A proline in a loop, directly after a cysteine, was the landmark of this site on the sulfurtransferase TusA from Pseudomonadota. The rest was helical, mixing hydrophobic and charged side chains. The binder was an antibody Fv. All structures and binding changes described here were computed predictions, not observations.

Target: MHFDRELDVKGLNCPLPILRTKKALAEMSTGEVLHVLATDPGAVKDFEAFARQTGNELLSRSETGKVFEFFLRRK

Starting design: VH: EVQLVQSGAEVKKPGSSVKVSCKASGGSSKRYLESWVRQAPGQGLEWMGVIASGYGTSNYAQKFQGRVTITADESTSTAYMELSSLRSEDTAVYYCARSNFFDDALVYWGQGTLVTVSS VL: NFMLTQPHSVSESPGKTVTISCTRSSGGGGFIPDQWYQQRPGSAPTTVIYEGDKRSSGVPDRFSGSIDSSSNSASLTISGLKTEDEADYYCQSIDVYTFIYVFGGGTKLTVL

This is the structural model for those sequences.
């Protein structure tokens, strides 16, 4: 899937993956896509809630091994 | 809108501890960041620490490491800051400040709690 | 982590415009955009600007916030100054690498 920026937050626990994602999205333009790599199991619910509450679109998510991947479109 | 109400003023002796509460009403998020900030008379705002509600993750300013504990009770929507080994220079107004974790970063402030440390 | 530096005081006449600066001490870009708090004498702080440039509900549009990445700074601008704007103003950010809050030293605004 296409992305404009990648953010690696593997090995970080809540709340850091979301905080760093907020910072990254604030530096991006509307419509750009952020690819996020995380390992905290809590990240799945967090990124779903984050997208819903902020209006950034969760385009896809997947899991390979213990790595969760999220693609977020900047609102 | 979130409203934060803190416990009442306290007078403490040097060497004792104080525990200030901060109860939230309104708001919809169970995930929030709550910071504790103090202000000595005539001074600026001094950050003490933060808790990420729901995760139990906290972090403290180096100056207060080992003396401060911040906790949250999600069932009562109440957070607590406990400061131990009080000294006269700990005399200050103590504020809680909260933002939603996922939504916008708007910060809501409690009314403040005066803690006076005197012999 | 970084520090936030504000001028100690600023003053200006009613009806004029003032800008309060908040300069970050390092370019370690791991922070949430600046907040601005207003504190009137004897009162708790209140948020006037969040996320760098968004006004809190009920804040007049003569208050505005901005970020200047090239100078590593944030600014609070108040136009059409009124005597009720006399207050202390604080900027604040979060360092997302170390999970600490960083406050500026505060700026006393006097409206002469």
């Amino acid at each position: 899937m296409h992305f404009d920026r990648e953010l690696d937050v593997k090995g970080l626990n809540c709340p850091l993956p979301i905080l760093r994602t907020k910072k990254a999205l604030a530096e991006m333009s509307t419509g750009e896509v952020l690819h996020v790599l995380a390992t905290d199991p809590g990240a799945v619910k967090d990124f779903e809630a984050f997208a819903r509450q902020t209006g950034n679109e969760l385009l896809s998510r997947s899991e390979t091994g213990k790595v969760f991947e999220f693609f977020l479109r900047r609102k | 809108e979130v409203q934060l109400v803190q416990s009442g003023a306290e007078v403490k002796k040097p060497g004792s501890s104080v525990k200030v509460s901060c109860k939230a009403s309104g708001g919809s998020s169970k995930r929030y960041l709550e910071s504790w900030v103090r202000q000595a008379p005539g001074q600026g705002l001094e950050w003490m620490g933060v808790i990420a509600s729901g995760y139990g993750t906290s972090n403290y300013a180096q100056k207060f490491q080992g003396r401060v504990t911040i906790t949250a009770d999600e069932s009562t929507s109440t957070a607590y800051m406990e400061l131990s080994s009080l000294r006269s220079e700990d005399t200050a107004v103590y504020y809680c400040a909260r933002s939603n974790f996922f939504d916008d970063a708007l910060v809501y402030w409690g009314q403040g709690t005066l803690v006076t440390v005197s012999s | 982590n970084f520090m936030l530096t504000q001028p100690h005081s600023v003053s200006e006449s009613p009806g004029k415009t003032v800008t309060i600066s908040c300069t970050r001490s390092s370019g370690g870009g791991g922070f949430i955009p600046d907040q601005w708090y207003q504190q009137r004498p004897g009162s708790a702080p209140t948020t006037v600007i969040y996320e760098g440039d968004k006004r809190s509900s009920g804040v007049p549009d003569r208050f505005s916030g901005s970020i200047d990445s090239s100078s590593n700074s944030a600014s609070l601008t108040i136009s059409g100054l009124k005597t009720e704007d006399e207050a202390d103003y604080y900027c604040q950010s979060i360092d997302v690498y170390t999970f600490i809050y960083v406050f500026g030293g505060g700026t006393k605004l006097t409206v002469l």

Numbering is sequential along each chain. Binder residues carry VH or VL, and unprefixed residues, such as that proline, P15, belong to TusA. Each mutant was made from the template, meaning the best design up to that point.

## Mutant 1

VH L33I changed a leucine that grazed L19, and VH F102N replaced a ring lying against I18, D46, A49, F50 and Q53. After these mutations, predicted affinity was lower. VH I33 reached P15 and L19, but VH N102 kept only A49, and VH F101 lost L19 and its backbone hydrogen bond to K22. Asparagine was probably too small and polar for this patch.

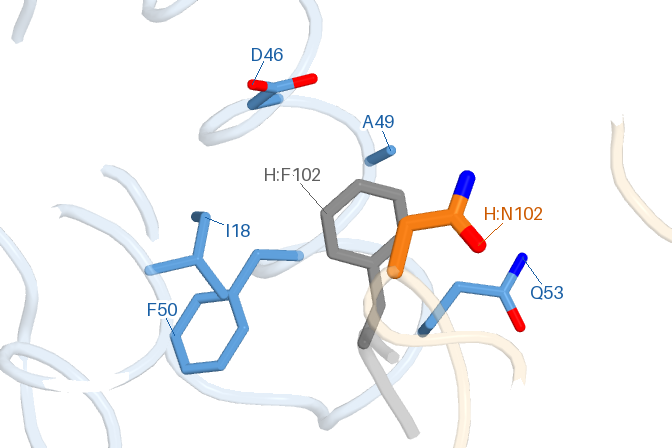
VH F102N, with the old side chain gray, the new one orange, and target I18, D46, A49, F50 and Q53 blue. Here and below, any dashes link polar atoms that lie close in one sampled model; a bond that most other predictions lack is treated as absent in the text.

## Mutant 2

VH F102S removed the same ring, alongside VL F31P, which changed a residue brushing K23, and VL V96I, at a contact with L19 and R20. The predicted effect was unfavorable for binding. Serine touched F50 and hydrogen-bonded to K22 and Q53, while both new VL residues met K23. These gains apparently could not replace the buried aromatic surface.

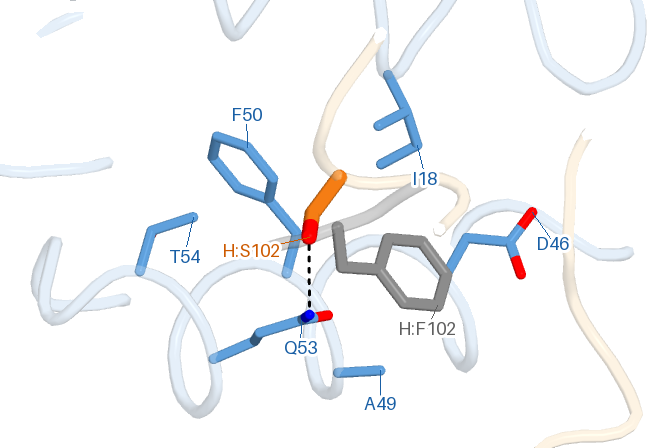
VH F102S beside target I18, D46, A49, F50 and Q53.

## Mutant 3

VH G54R altered a glycine without lasting target contact, and VL F31Y added a hydroxyl to the ring brushing K23. The variant was predicted to bind more avidly than the template, and replaced it. VL Y31 settled against K23, while VH R54 found no stable partner. Salt bridges formed from VH R31 to D46 and from VL E51 to K22, so the benefit may have been partly indirect.

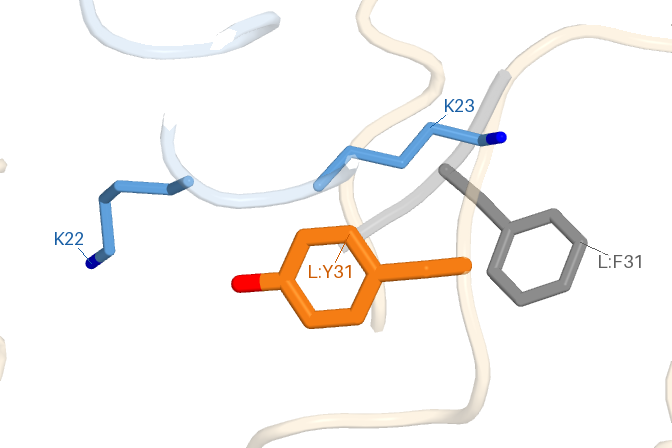
VL F31Y with target K22 and K23.

## Mutant 4

VH F102Q replaced the ring spanning I18, A49 and F50, and VH D103Q changed its neighbor, which rested on Q53 and T54. Binding-wise, the modelled variant was severely impaired. VH Q102 held only Q53, VH Q103 disengaged, and the Fv shifted, drawing VH F101 off P15 and I18. A polar substitute again seemed unable to anchor CDR-H3.

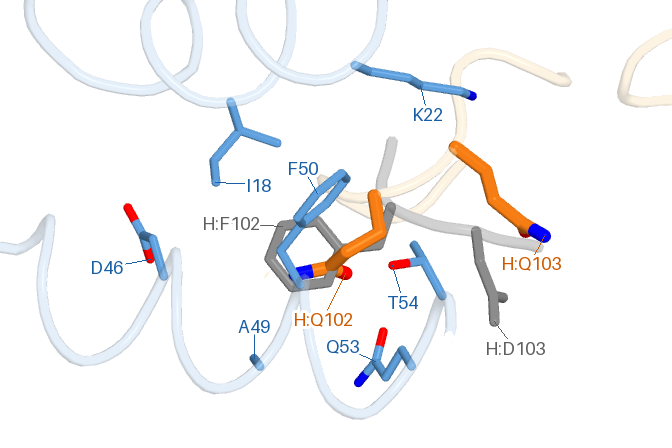
VH F102Q and VH D103Q facing target I18, A49, F50, Q53 and T54.

## Mutant 5

VH T57E changed a threonine that touched P15 and hydrogen-bonded to the C14 backbone, while VL G30W enlarged a glycine skimming K23. For this pair, the model expected binding to hold, and the template stayed. VH E57 only grazed N13 and C14, as VL W30 did K23 and E27, suggesting that both positions were peripheral.

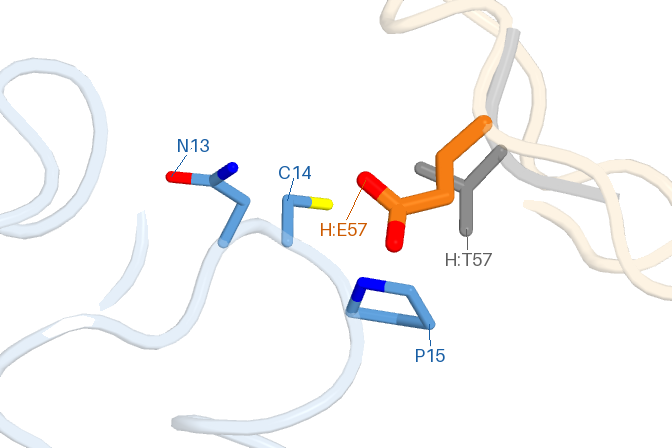
VH T57E near target N13, C14 and P15.

## Mutant 6

VH F101L replaced the ring covering P15, I18 and L19. VL Y97R changed a tyrosine that lay along R20 and K23, with a backbone hydrogen bond to R20. The predicted grip neither tightened nor loosened, and neither mutation was kept. Leucine reproduced the ring's contacts, so aromaticity seemed dispensable there. VL R97 scarcely reached the like-charged R20.

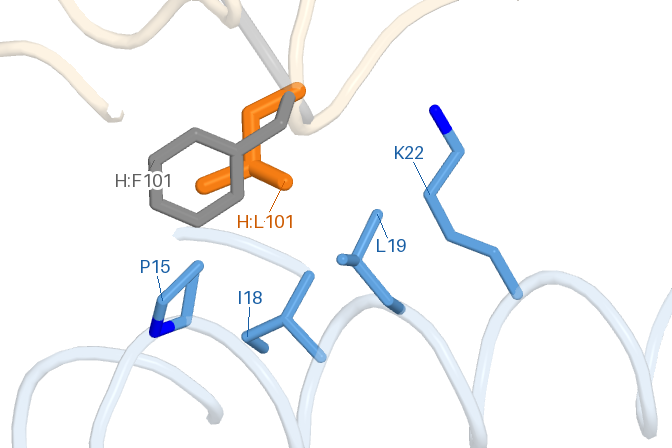
VH F101L with target P15, I18, L19 and K22.

## Mutant 7

VH S28T altered a residue with no regular target contact, and VH D103T replaced the aspartate on Q53 and T54. After these mutations, computed affinity was lower. VH T103 merely brushed K22. Losing the Q53 and T54 contacts plausibly outweighed a new salt bridge from VH D104 to K22.

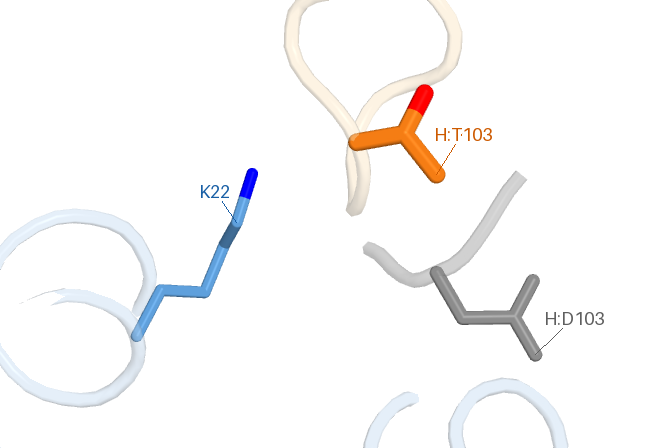
VH D103T near target K22, with the old binder laid onto the new pose.

## Mutant 8

VH S28T returned with VH R31D, which reversed the charge of an arginine bridged to D46. The predicted effect was favorable for binding, and both mutations entered the template. Neither new residue held the target, but VH Y55 gained contact with P15 and D46, and the VH D103 backbone took over a hydrogen bond to K22 from VH F102. Better seating of CDR-H2 may have repaid the lost bridge.

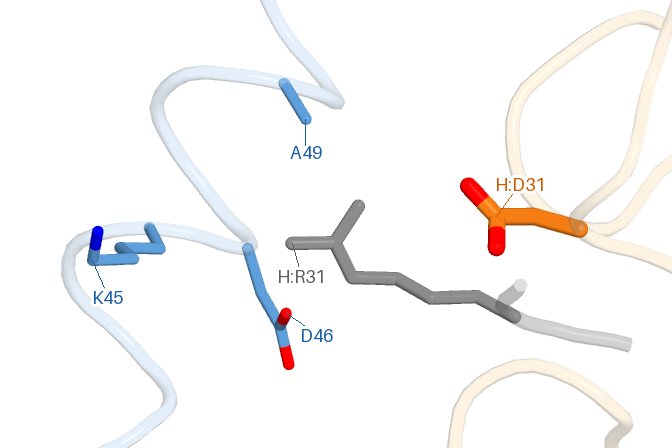
VH R31D with target K45, D46 and A49.

## Mutant 9

VH R54K changed an arginine by now paired with D46, and VH N100G removed a side chain grazing K22. VL Y31F took the hydroxyl from a tyrosine that touched K22 and K23 and hydrogen-bonded to the K23 backbone. The variant was expected to bind less avidly than the template. Lysine preserved the salt bridge, but VL F31 hardly met K23, and VH Y55 slipped off P15 and D46. The missing hydroxyl or a more flexible CDR-H3 could have been responsible.

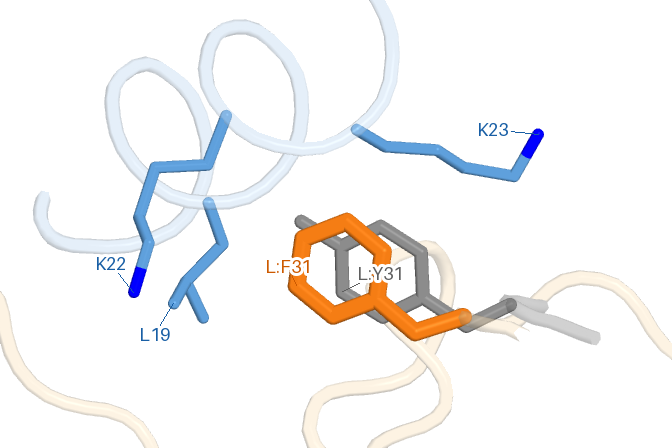
VL Y31F beside target L19, K22 and K23.

## Mutant 10

VH A52L enlarged an alanine on P15, VH F101P replaced the ring over P15, I18 and L19, and VL V96P changed a valine against L19, R20 and K23. Binding-wise, the variant was predicted to be greatly impaired. VH L52 kept P15 and VL P96 kept L19, but the pose moved and VH P101 only skimmed Q53. Proline restricts the backbone and lacks an amide hydrogen, which may explain why it lost the K22 hydrogen bond that leucine had preserved.

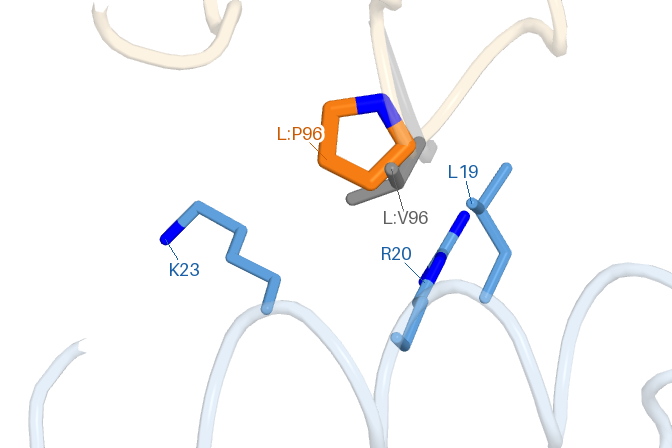
VL V96P with target L19, R20 and K23.

## Mutant 11

VH S99F enlarged a serine with no settled target contact, and VL Y97E replaced the tyrosine touching and hydrogen-bonding to R20. The model expected binding to fall sharply. VL E97 touched R20 without a hydrogen bond or salt bridge, and VH F101 lost L19. Added bulk at the base of CDR-H3 may have distorted that loop.

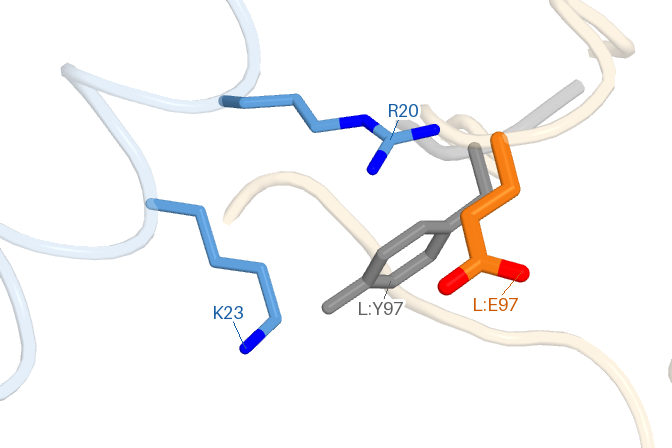
VL Y97E near target R20 and K23.

## Mutant 12

VL Y97E again replaced the tyrosine on R20, now with VH A52T at a P15 contact and VL D95G at a position that did not engage the target. The predicted grip tightened, and this became the template. VL E97 made both a salt bridge and a backbone hydrogen bond to R20, while VH T52 only brushed P15. Glycine may have helped the glutamate align by freeing the loop and removing a nearby negative charge, though no mutation was tested alone.

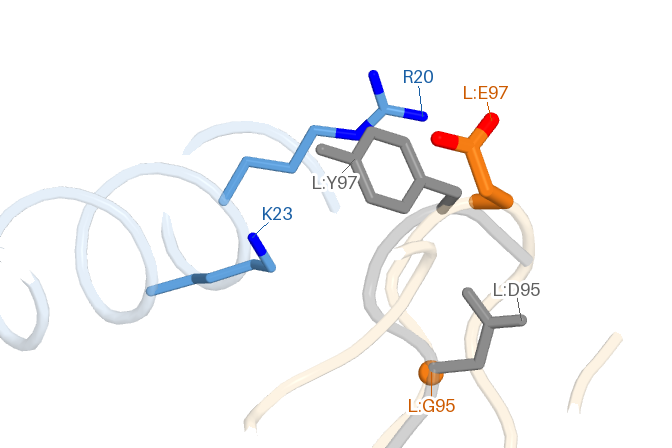
VL Y97E and VL D95G near target R20 and K23.

## Mutant 13

VL G29D, VL I32L and VL P33N changed CDR-L1 residues that lacked persistent target contacts. After these mutations, predicted affinity was lower. The new residues also stayed clear, yet VH Y55 lost its packing with P15 and D46, and VH F101 left I18. A reshaped loop may have tilted the Fv.

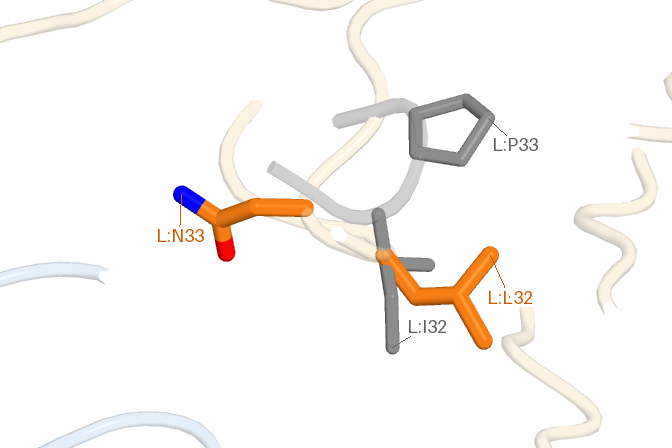
VL P33N and VL I32L, with the old binder laid onto the new pose and no target residue close enough to draw.

## Mutant 14

VH A105T accompanied VL G29D, both at positions without a steady target partner. The computed effect was unfavorable for binding. Neither gained a partner, and VL Y31 lost a hydrogen bond to the L19 backbone. The contacts offered little further explanation.

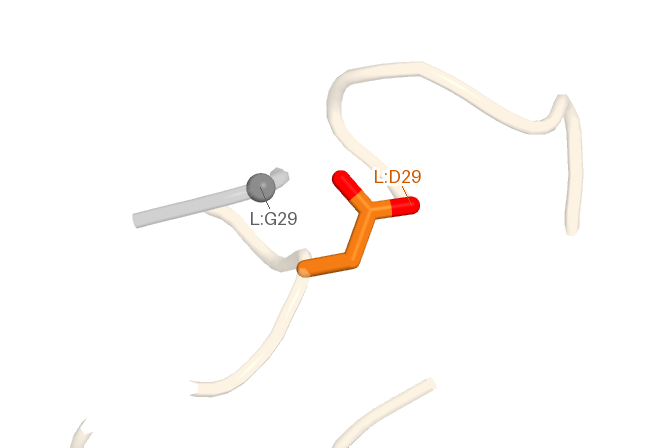
VL G29D, with the old binder superimposed on the new pose and no target residue in range.

## Mutant 15

VL G28S and VL D34A altered other CDR-L1 residues that did not engage TusA. The variant was predicted to bind far less avidly than the template. Neither replacement engaged it either, but VH Y55 lost P15, and VH F101 lost I18 and L19. The damage was presumably indirect, through loop shape or support for CDR-H3.

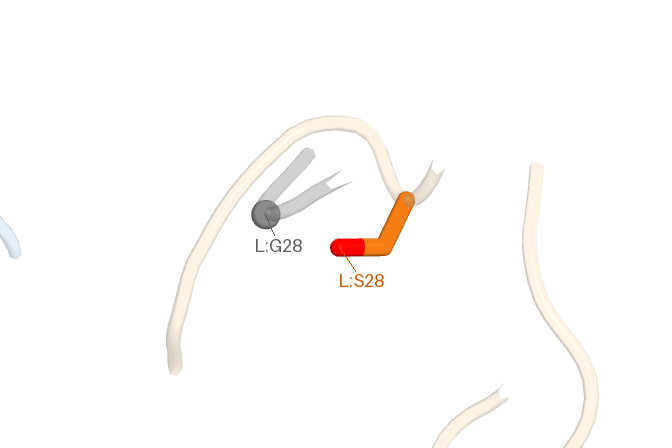
VL G28S, with the old binder overlaid on the new pose and no target residue near enough to show.

## What the predictions favored

Mutant 12 was the best design, with predicted binding far stronger than at the start. It carried S28T, R31D, A52T and G54R in VH, and F31Y, D95G and Y97E in VL.

Final design: VH: EVQLVQSGAEVKKPGSSVKVSCKASGGTSKDYLESWVRQAPGQGLEWMGVITSRYGTSNYAQKFQGRVTITADESTSTAYMELSSLRSEDTAVYYCARSNFFDDALVYWGQGTLVTVSS VL: NFMLTQPHSVSESPGKTVTISCTRSSGGGGYIPDQWYQQRPGSAPTTVIYEGDKRSSGVPDRFSGSIDSSSNSASLTISGLKTEDEADYYCQSIGVETFIYVFGGGTKLTVL

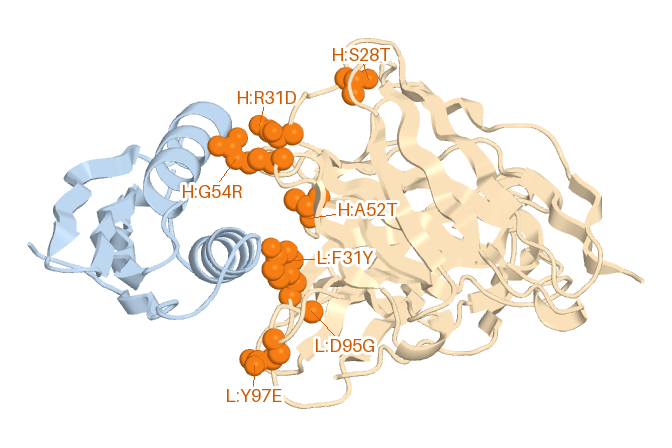
The final complex, with TusA pale blue, the binder pale orange, and side chains that differ from the start as orange spheres.

The predictions favored a hydrophobic center: a ring at VH 102 against I18, A49, F50 and Q53, and phenylalanine or leucine at VH 101 over P15, I18 and L19. VH Y55, VL V96 and VL F99 completed the cover around P15 and L19. At the rim, the favored arrangement offered D46 a positive side chain at VH 54, the target backbone a tyrosine hydroxyl at VL 31, and R20 a glutamate at VL 97, the last in the company of VL G95 and VH T52.

Judging from combined mutations, the changes to avoid were polar residues at VH 102, proline at VH 101, bulk at VH 99, loss of VH D103, and substitutions at the noncontacting positions of CDR-L1. A salt bridge from VH D104 to K22 arose repeatedly in mutants with weaker predicted binding, so the model appeared to favor intact hydrophobic packing over an extra charge pair.